Researcher: The target is translation initiation factor eIF-1A from Methanosarcina sp. KYL-1: MRKKRAGSTKSANSAEIPEATRVRTPRRERNEVLATVSSLLGSKRVTLQCMDGIVRMGRIPGSNNKKMWIREGDIVIATPWEIQDTKADVIWKYTRPQIEWLERKGYLK

The starting nanobody, numbered sequentially, is: EVQLVESGGGLVQTGDSLRLSCAASGSILSNYIMAWFRQAPGKQRELVARVTSDGRANYADFAKVRFTISRDTAKQTVYLQMSSLRPEDTAVYYCAVGQGPSAYWGQGTQVTVSS

The two are predicted to dock like this:
Amino acid sequence: MRKKRAGSTKSANSAEIPEATRVRTPRRERNEVLATVSSLLGSKRVTLQCMDGIVRMGRIPGSNNKKMWIREGDIVIATPWEIQDTKADVIWKYTRPQIEWLERKGYLK
Amino acid sequence: EVQLVESGGGLVQTGDSLRLSCAASGSILSNYIMAWFRQAPGKQRELVARVTSDGRANYADFAKVRFTISRDTAKQTVYLQMSSLRPEDTAVYYCAVGQGPSAYWGQGTQVTVSS
């Protein structure tokens, strides 16, 4: 099965991910959580429905956002702020194949 | 950059009161949280109380009857008034300011409550 390469558009994901390939998962030692983007707030801010049950305002930091175009419904990794924990930074966005991998491996339930 | 200096700790008796102060220097943004945490030997650091820039306060369950957080915005200072102190309140008390992903922390002030 061959998908068209999105590499000419400078996508962060240039290839289909096989079943055996590792996909980045949240690192508990770094306080990372999975989240769904529920709305776009403008100015690189989003609402996150985090899998730990907390709704957070997410920020897309400048150092991490050059190729990260966020849409409603995207699955992301976020890092909650240290004491202002209703806010978080978005640090990773998953592609559709990576989301399917996460579903097959049970990370999204 | 923000620097925090705590003061007011010491040795007190069960039932005493004590007021902690934390002065912040440097640039504080308009939306922030100032907080007190404490850490007893061998235990994880825990929230005592926090106050937002608009003055709303939240307390841990153990603190909400006996402790009061307040602030002086003009002095960039946060206070923790502790009353009816008990030996289990013995800890290093830390001031923290959150205005970004990482908080700024003071070096802590020791509070010791003898029976």
């Amino acid at each position: 099965m061959r998908k068209k390469r999105a590499g000419s558009t400078k996508s962060a994901n240039s290839a289909e991910i096989p079943e055996a390939t590792r996909v980045r998962t949240p690192r508990r030692e770094r306080n990372e959580v999975l989240a769904t983007v529920s709305s776009l707030l403008g100015s690189k801010r989003v609402t996150l429905q985090c899998m730990d049950g907390i709704v957070r305002m997410g920020r897309i930091p400048g150092s991490n956002n050059k190729k990260m175009w966020i849409r409603e419904g995207d699955i992301v990794i976020a890092t909650p702020w240290e004491i202002q924990d209703t806010k978080a930074d978005v640090i990773w966005k998953y592609t559709r194949p990576q989301i399917e991998w996460l579903e097959r491996k049970g990370y999204l339930k | 950059e923000v620097q925090l200096v705590e003061s007011g700790g010491g040795l007190v008796q069960t039932g005493d009161s004590l007021r902690l102060s934390c002065a912040a220097s440097g640039s504080i943004l308009s939306n922030y949280i100032m907080a007190w945490f404490r850490q007893a030997p061998g235990k994880q650091r825990e929230l005592v109380a926090r106050v937002t820039s608009d003055g709303r306060a939240n307390y841990a369950d153990f603190a909400k009857v006996r402790f009061t957080i307040s602030r002086d915005t003009a002095k960039q200072t946060v206070y923790l008034q502790m009353s009816s102190l008990r030996p289990e309140d013995t800890a290093v008390y830390y001031c923290a300011v959150g205005q970004g992903p990482s908080a700024y922390w003071g070096q802590g002030t020791q509070v010791t409550v003898s029976s």

Modeller: Every structure and effect on binding here is a computational judgement from a predicted interface, not a measurement.

Researcher: What does R50M+G100S+P101Y do to the nanobody?

Modeller: It is predicted to weaken binding greatly. In the parent, CDR2's Arg50 hydrogen-bonds to the target's Ile83 backbone and forms a salt bridge with its Asp85. In CDR3, Gly100 grazes target Trp81 and Gln84, while Pro101 rests against target Arg59 and Trp81 and makes a backbone hydrogen bond with Glu82. Methionine cannot form a salt bridge, and tyrosine lacks proline's rigidity, but the variant has no reliable pose and no single change can be blamed.

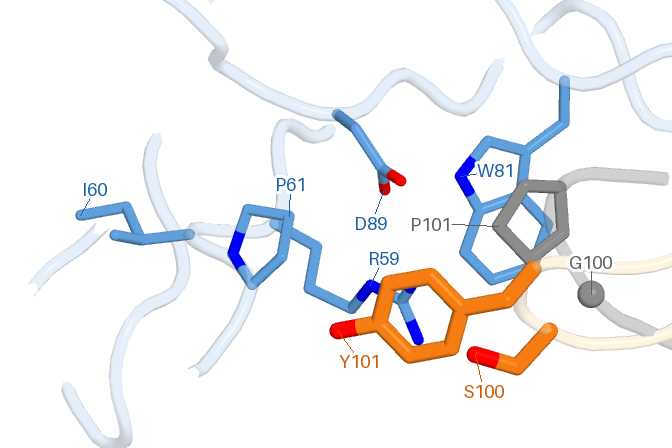
P101Y and G100S on the parent's pose near target Arg59, Trp81 and Asp89, with old side chains gray, new ones orange and target residues blue. The close-ups each come from a single predicted structure, whose polar contacts are dashed; the text goes by what most predictions agree on, which may be fewer bonds.

Researcher: And G100L alone?

Modeller: That ranks far lower, with no dependable placement on the target. Gly100 has little contact to lose, so I infer that the loop needs glycine's small size or its unusual backbone freedom.

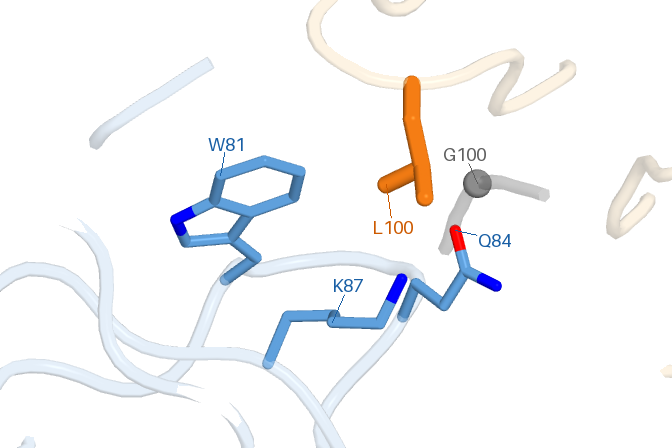
G100L beside target Trp81, Gln84 and Lys87.

Researcher: How about S102L, further along CDR3?

Modeller: The change is predicted to be strongly deleterious. Ser102 only brushes the target's Glu82, and the leucine variant's pose is uncertain. A greasy side chain may be a poor neighbour for that carboxylate.

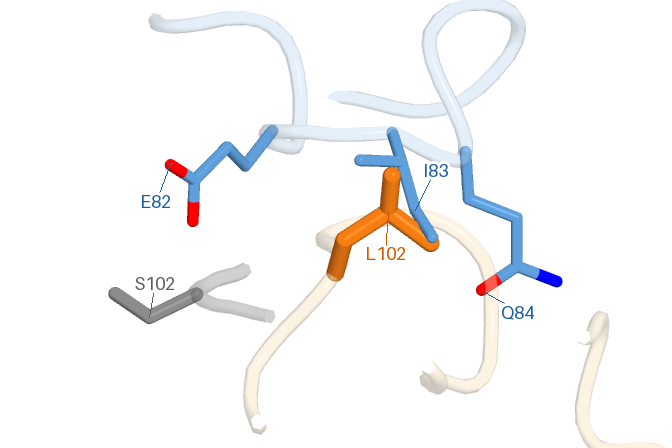
S102L on the parent's pose near target Glu82, Ile83 and Gln84.

Researcher: What happens with G98Y?

Modeller: It is predicted to impair binding severely. CDR3's Gly98 lies at the edge of contact with target Ile83 and Gln84. No clear complex emerges with tyrosine, perhaps because its ring claims space those residues need.

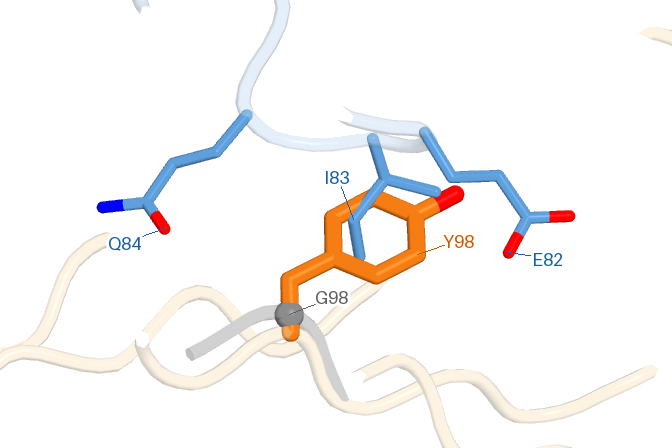
G98Y on the parent's pose near target Glu82, Ile83 and Gln84.

Researcher: And A96G, at the base of CDR3?

Modeller: This is predicted to be neutral, so the parent stays. Either residue only skims target Ile83. Nanobody Ala35 gains packing on Ile83, and Pro101 on target Asp89, but framework Phe37 and Trp105 stop packing against Ile83 and Glu82 respectively. The gains and losses seem to cancel.

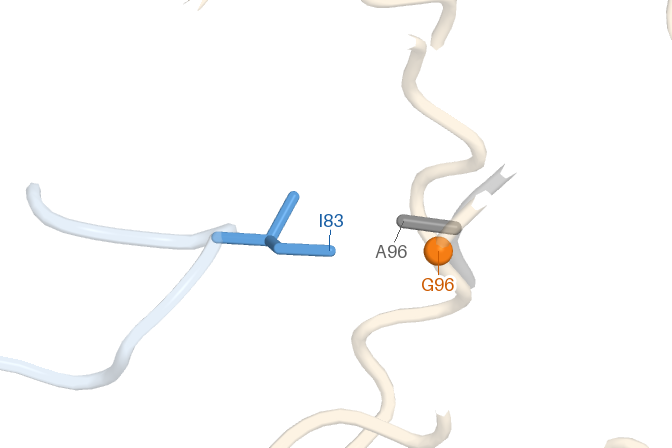
A96G beside target Ile83.

Researcher: What about I33T+R50E+G98P?

Modeller: The variant ranks much lower and has no trustworthy pose. Threonine shrinks the hydrophobic surface that CDR1's Ile33 offers target Ile83 and Gln84. Glutamate replaces Arg50 with a charge that could repel target Asp85, and proline constrains the backbone at Gly98. Any of these could contribute.

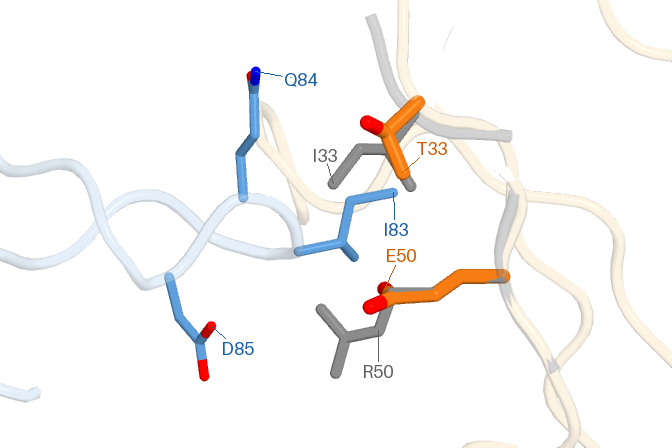
R50E and I33T on the parent's pose near target Ile83, Gln84 and Asp85.

Researcher: How does N31D+S102Q fare?

Modeller: It is predicted to strengthen binding and becomes the parent. CDR1's Asn31 had only slight contact with target Gln84, whereas Asp31 hydrogen-bonds to it and pairs its negative charge with target Lys87. Gln102 brushes target Glu82 as serine did, so a larger polar residue is tolerated there. The new contacts point to Asp31, though neither change appears alone.

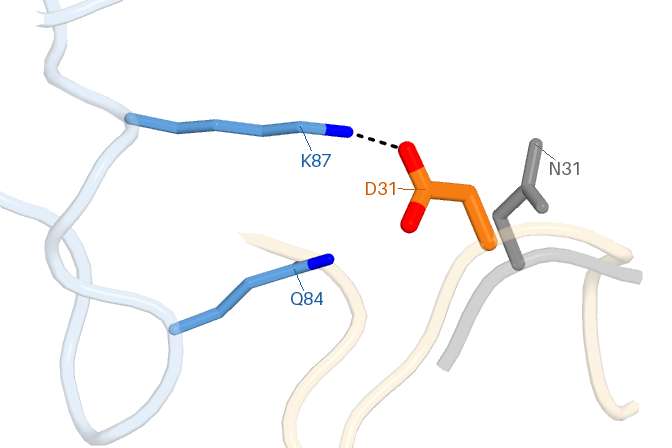
N31D beside target Gln84 and Lys87.

Researcher: On that parent, what does Y32R+I33T+G100L do?

Modeller: It is predicted to weaken binding sharply, leaving the pose unresolved. CDR1's Tyr32 only skirted target Gln84, while Ile33 packed against Gln84 and Ile83. G100L was very damaging by itself on the earlier parent and may suffice here, so we learn little about the other two changes.

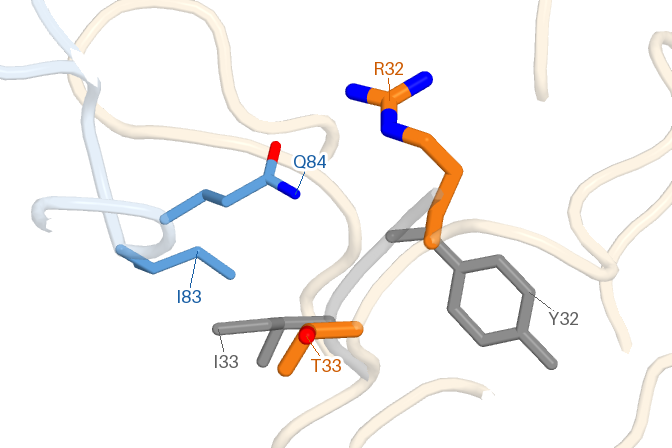
I33T and Y32R on the parent's pose near target Ile83 and Gln84.

Researcher: And I33V+A96S+A103L?

Modeller: That combination is predicted to be highly deleterious, with no reliable complex. Valine shortens the side chain at 33, and serine puts a hydroxyl at 96, both near the target's hydrophobic Ile83. CDR3's Ala103 nestles against target Glu82 and Ile83, its backbone hydrogen-bonding to Glu82. Leucine might crowd that approach, but the effects cannot be separated.

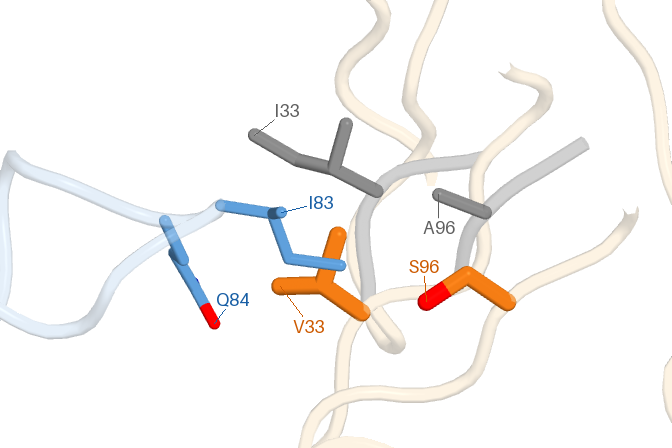
I33V and A96S beside target Ile83 and Gln84.

Researcher: What comes of Q99N in CDR3?

Modeller: It is predicted to improve binding and is carried forward. Gln99 grazed target Trp81 and Gln84, while Asn99, one methylene shorter, gains a backbone hydrogen bond with target Arg59. Nanobody Ala35, Arg50 and Pro101 gain packing against target Ile83, Gln84 and Thr79 respectively. Meanwhile, Asp31 loses both its hydrogen bond and its salt bridge, and Ile33 stops packing on Gln84. The shorter amide seems to let the whole interface settle differently.

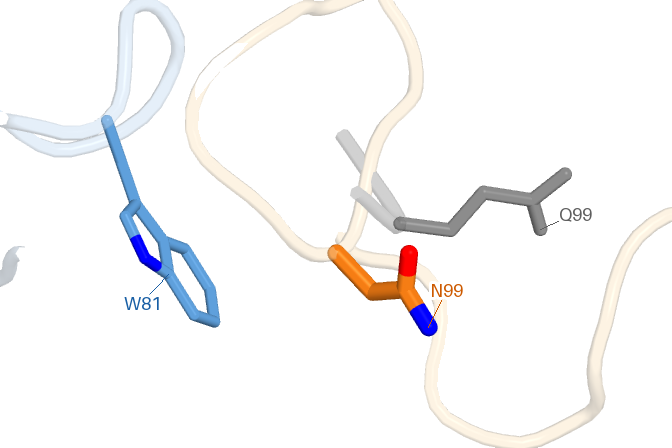
Q99N near target Trp81, with the parent laid onto the new pose.

Researcher: What about I33D+R50L?

Modeller: It ranks lower. Ile33 packed against target Ile83, but Asp33 makes only glancing contact with Trp81, Ile83 and Gln84. Leu50 packs on both Ile83 and Gln84, yet cannot hydrogen-bond through its side chain, and nanobody Ala35 loses its contact with Ile83. A charge beside that hydrophobic residue is a plausible cost, although Leu50 may share responsibility.

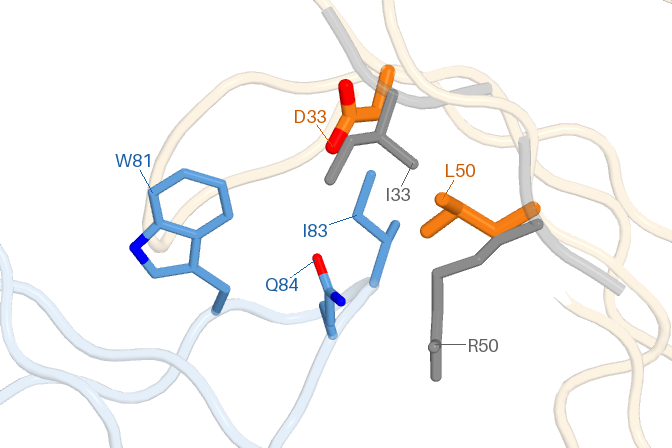
I33D and R50L beside target Trp81, Ile83 and Gln84.

Researcher: And N99K?

Modeller: Lysine is predicted to impair binding greatly, and the pose becomes uncertain. Asn99 makes the backbone hydrogen bond with target Arg59. A long, positive side chain may be repelled by that arginine, unlike the neutral asparagine or glutamine.

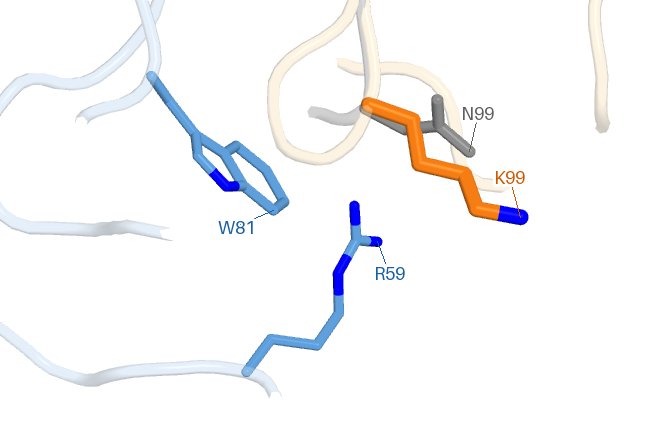
N99K on the parent's pose near target Arg59 and Trp81.

Researcher: How does G100N compare with the parent?

Modeller: It ranks far lower, without a convincing pose. Gly100 now lightly touches target Arg59, Trp81 and Glu82. Polar asparagine fares poorly just as hydrophobic leucine did, which suggests that space or backbone shape matters more here than polarity.

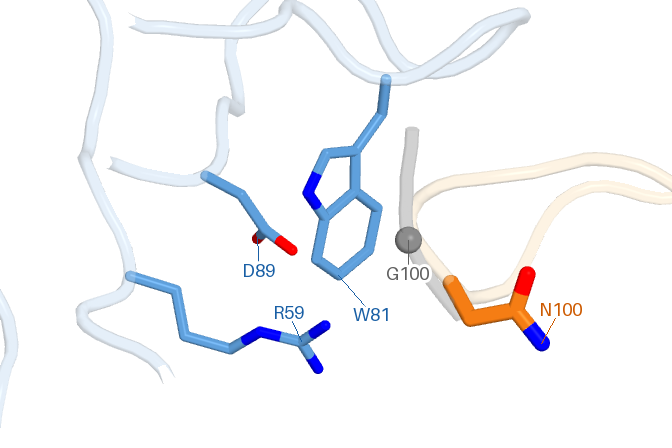
G100N beside target Arg59, Trp81 and Asp89.

Researcher: What does L29S+I33L+T52S do?

Modeller: It is predicted to be beneficial and becomes the parent. Leu33 packs on target Ile83 as isoleucine did, and nanobody Arg50 now packs there too. Positions 29 in CDR1 and 52 in CDR2 make no consistent target contact before or after. Leucine's different branching may improve the fit, but indirect effects of the two serines are also possible.

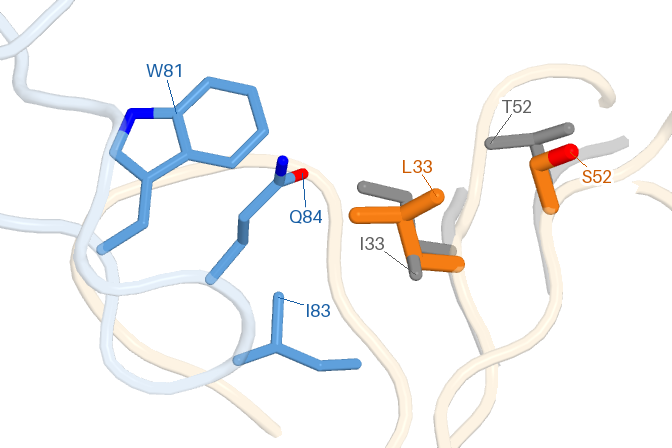
I33L and T52S near target Trp81, Ile83 and Gln84.

Researcher: And Q102R?

Modeller: The change is predicted to be neutral and is not kept. Arg102 brushes target Glu82, as glutamine did, and also target Arg30. Opposite charges are close, but no salt bridge appears. Among the residues tried here, all the polar ones are tolerated.

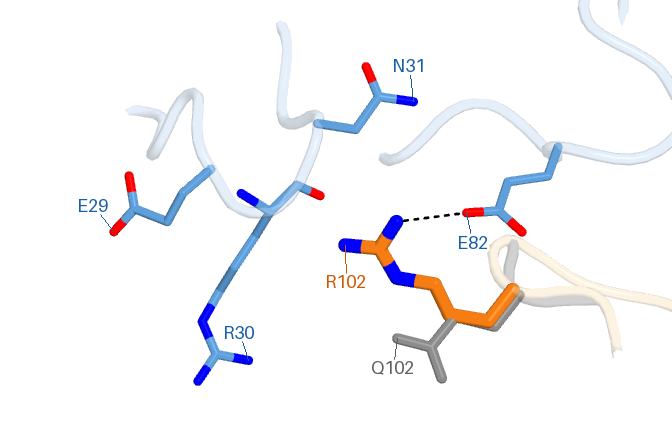
Q102R near target Glu29, Arg30, Asn31 and Glu82.

Researcher: What about L33F+N99G+P101L?

Modeller: Together they are predicted to weaken binding severely, with no dependable pose. Phenylalanine adds bulk beside target Ile83, and glycine may loosen the loop where Asn99 meets target Arg59. Leucine replaces Pro101, which packs against target Thr79, Trp81 and Asp89 and shares a backbone hydrogen bond with Glu82. Losing that proline looks costly, but this variant cannot isolate it.

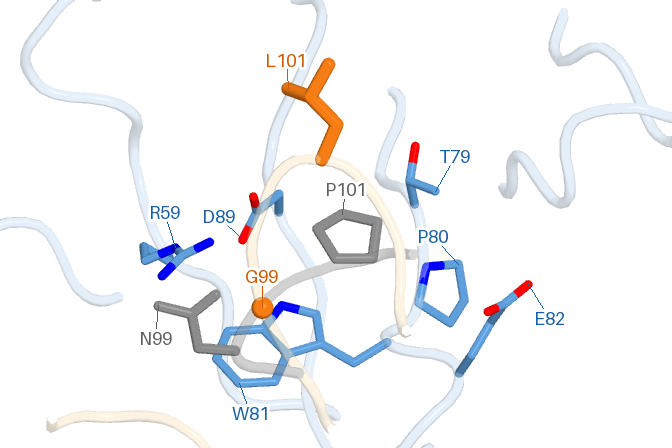
P101L and N99G on the parent's pose near target Arg59, Thr79, Trp81, Glu82 and Asp89.

Researcher: And G98V?

Modeller: It ranks much lower and cannot be placed reliably. Gly98 only skims target Ile83, yet valine, like tyrosine, is poorly tolerated. Glycine probably leaves room for Ile83 or permits a necessary bend in the loop.

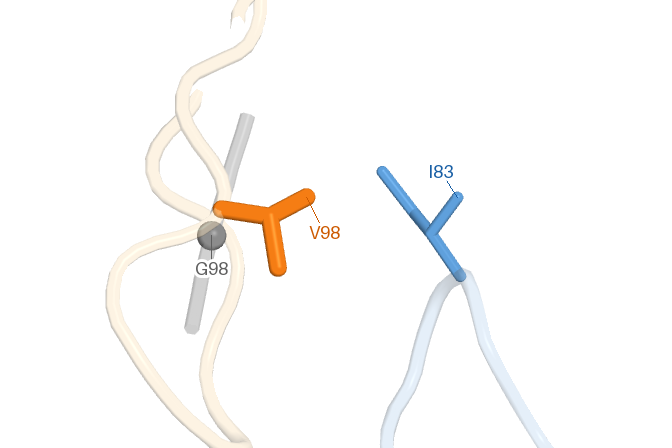
G98V beside target Ile83.

Researcher: Which design is best overall?

Modeller: The one carrying L29S+N31D+I33L+T52S+Q99N+S102Q, which ranks far higher than the start and has a confidently predicted interface: EVQLVESGGGLVQTGDSLRLSCAASGSISSDYLMAWFRQAPGKQRELVARVSSDGRANYADFAKVRFTISRDTAKQTVYLQMSSLRPEDTAVYYCAVGNGPQAYWGQGTQVTVSS

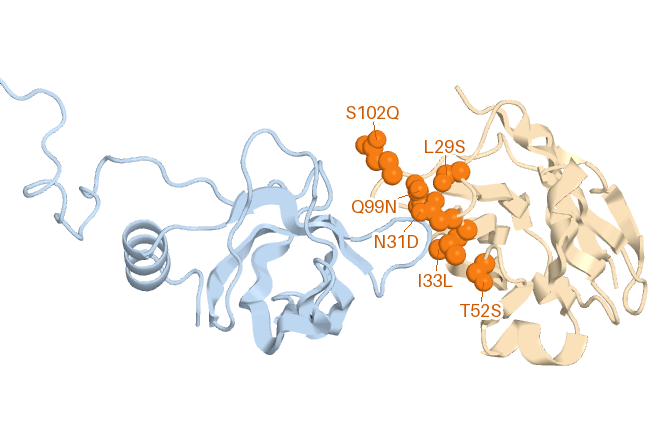
The final complex, with the target pale blue, the nanobody pale orange and side chains that differ from the start as orange spheres.

Researcher: What does this target want from a binder?

Modeller: The predictions favor a close fit around the target's loop from Trp81 to Gln84. Its Ile83 is cradled by nanobody Leu33, Ala35 and Phe37, along with Arg50, which also hydrogen-bonds to its backbone and packs on Gln84. Target Glu82 makes hydrogen bonds with the backbones of nanobody Pro101 and Ala103 and with Trp105. Pro101 also lies against target Thr79, Trp81 and Asp89, while Asn99 makes a backbone hydrogen bond with target Arg59.

In the nanobody, the predictions favor glycine at 98 and 100, a short neutral amide at 99 and a polar residue at 102. They also support an aliphatic side chain at 33 and keeping Arg50, Pro101 and Ala103, though that evidence comes from combined changes. They disfavor lysine at 99, leucine at 102 and added bulk at either glycine, even though those glycines hardly contact the target.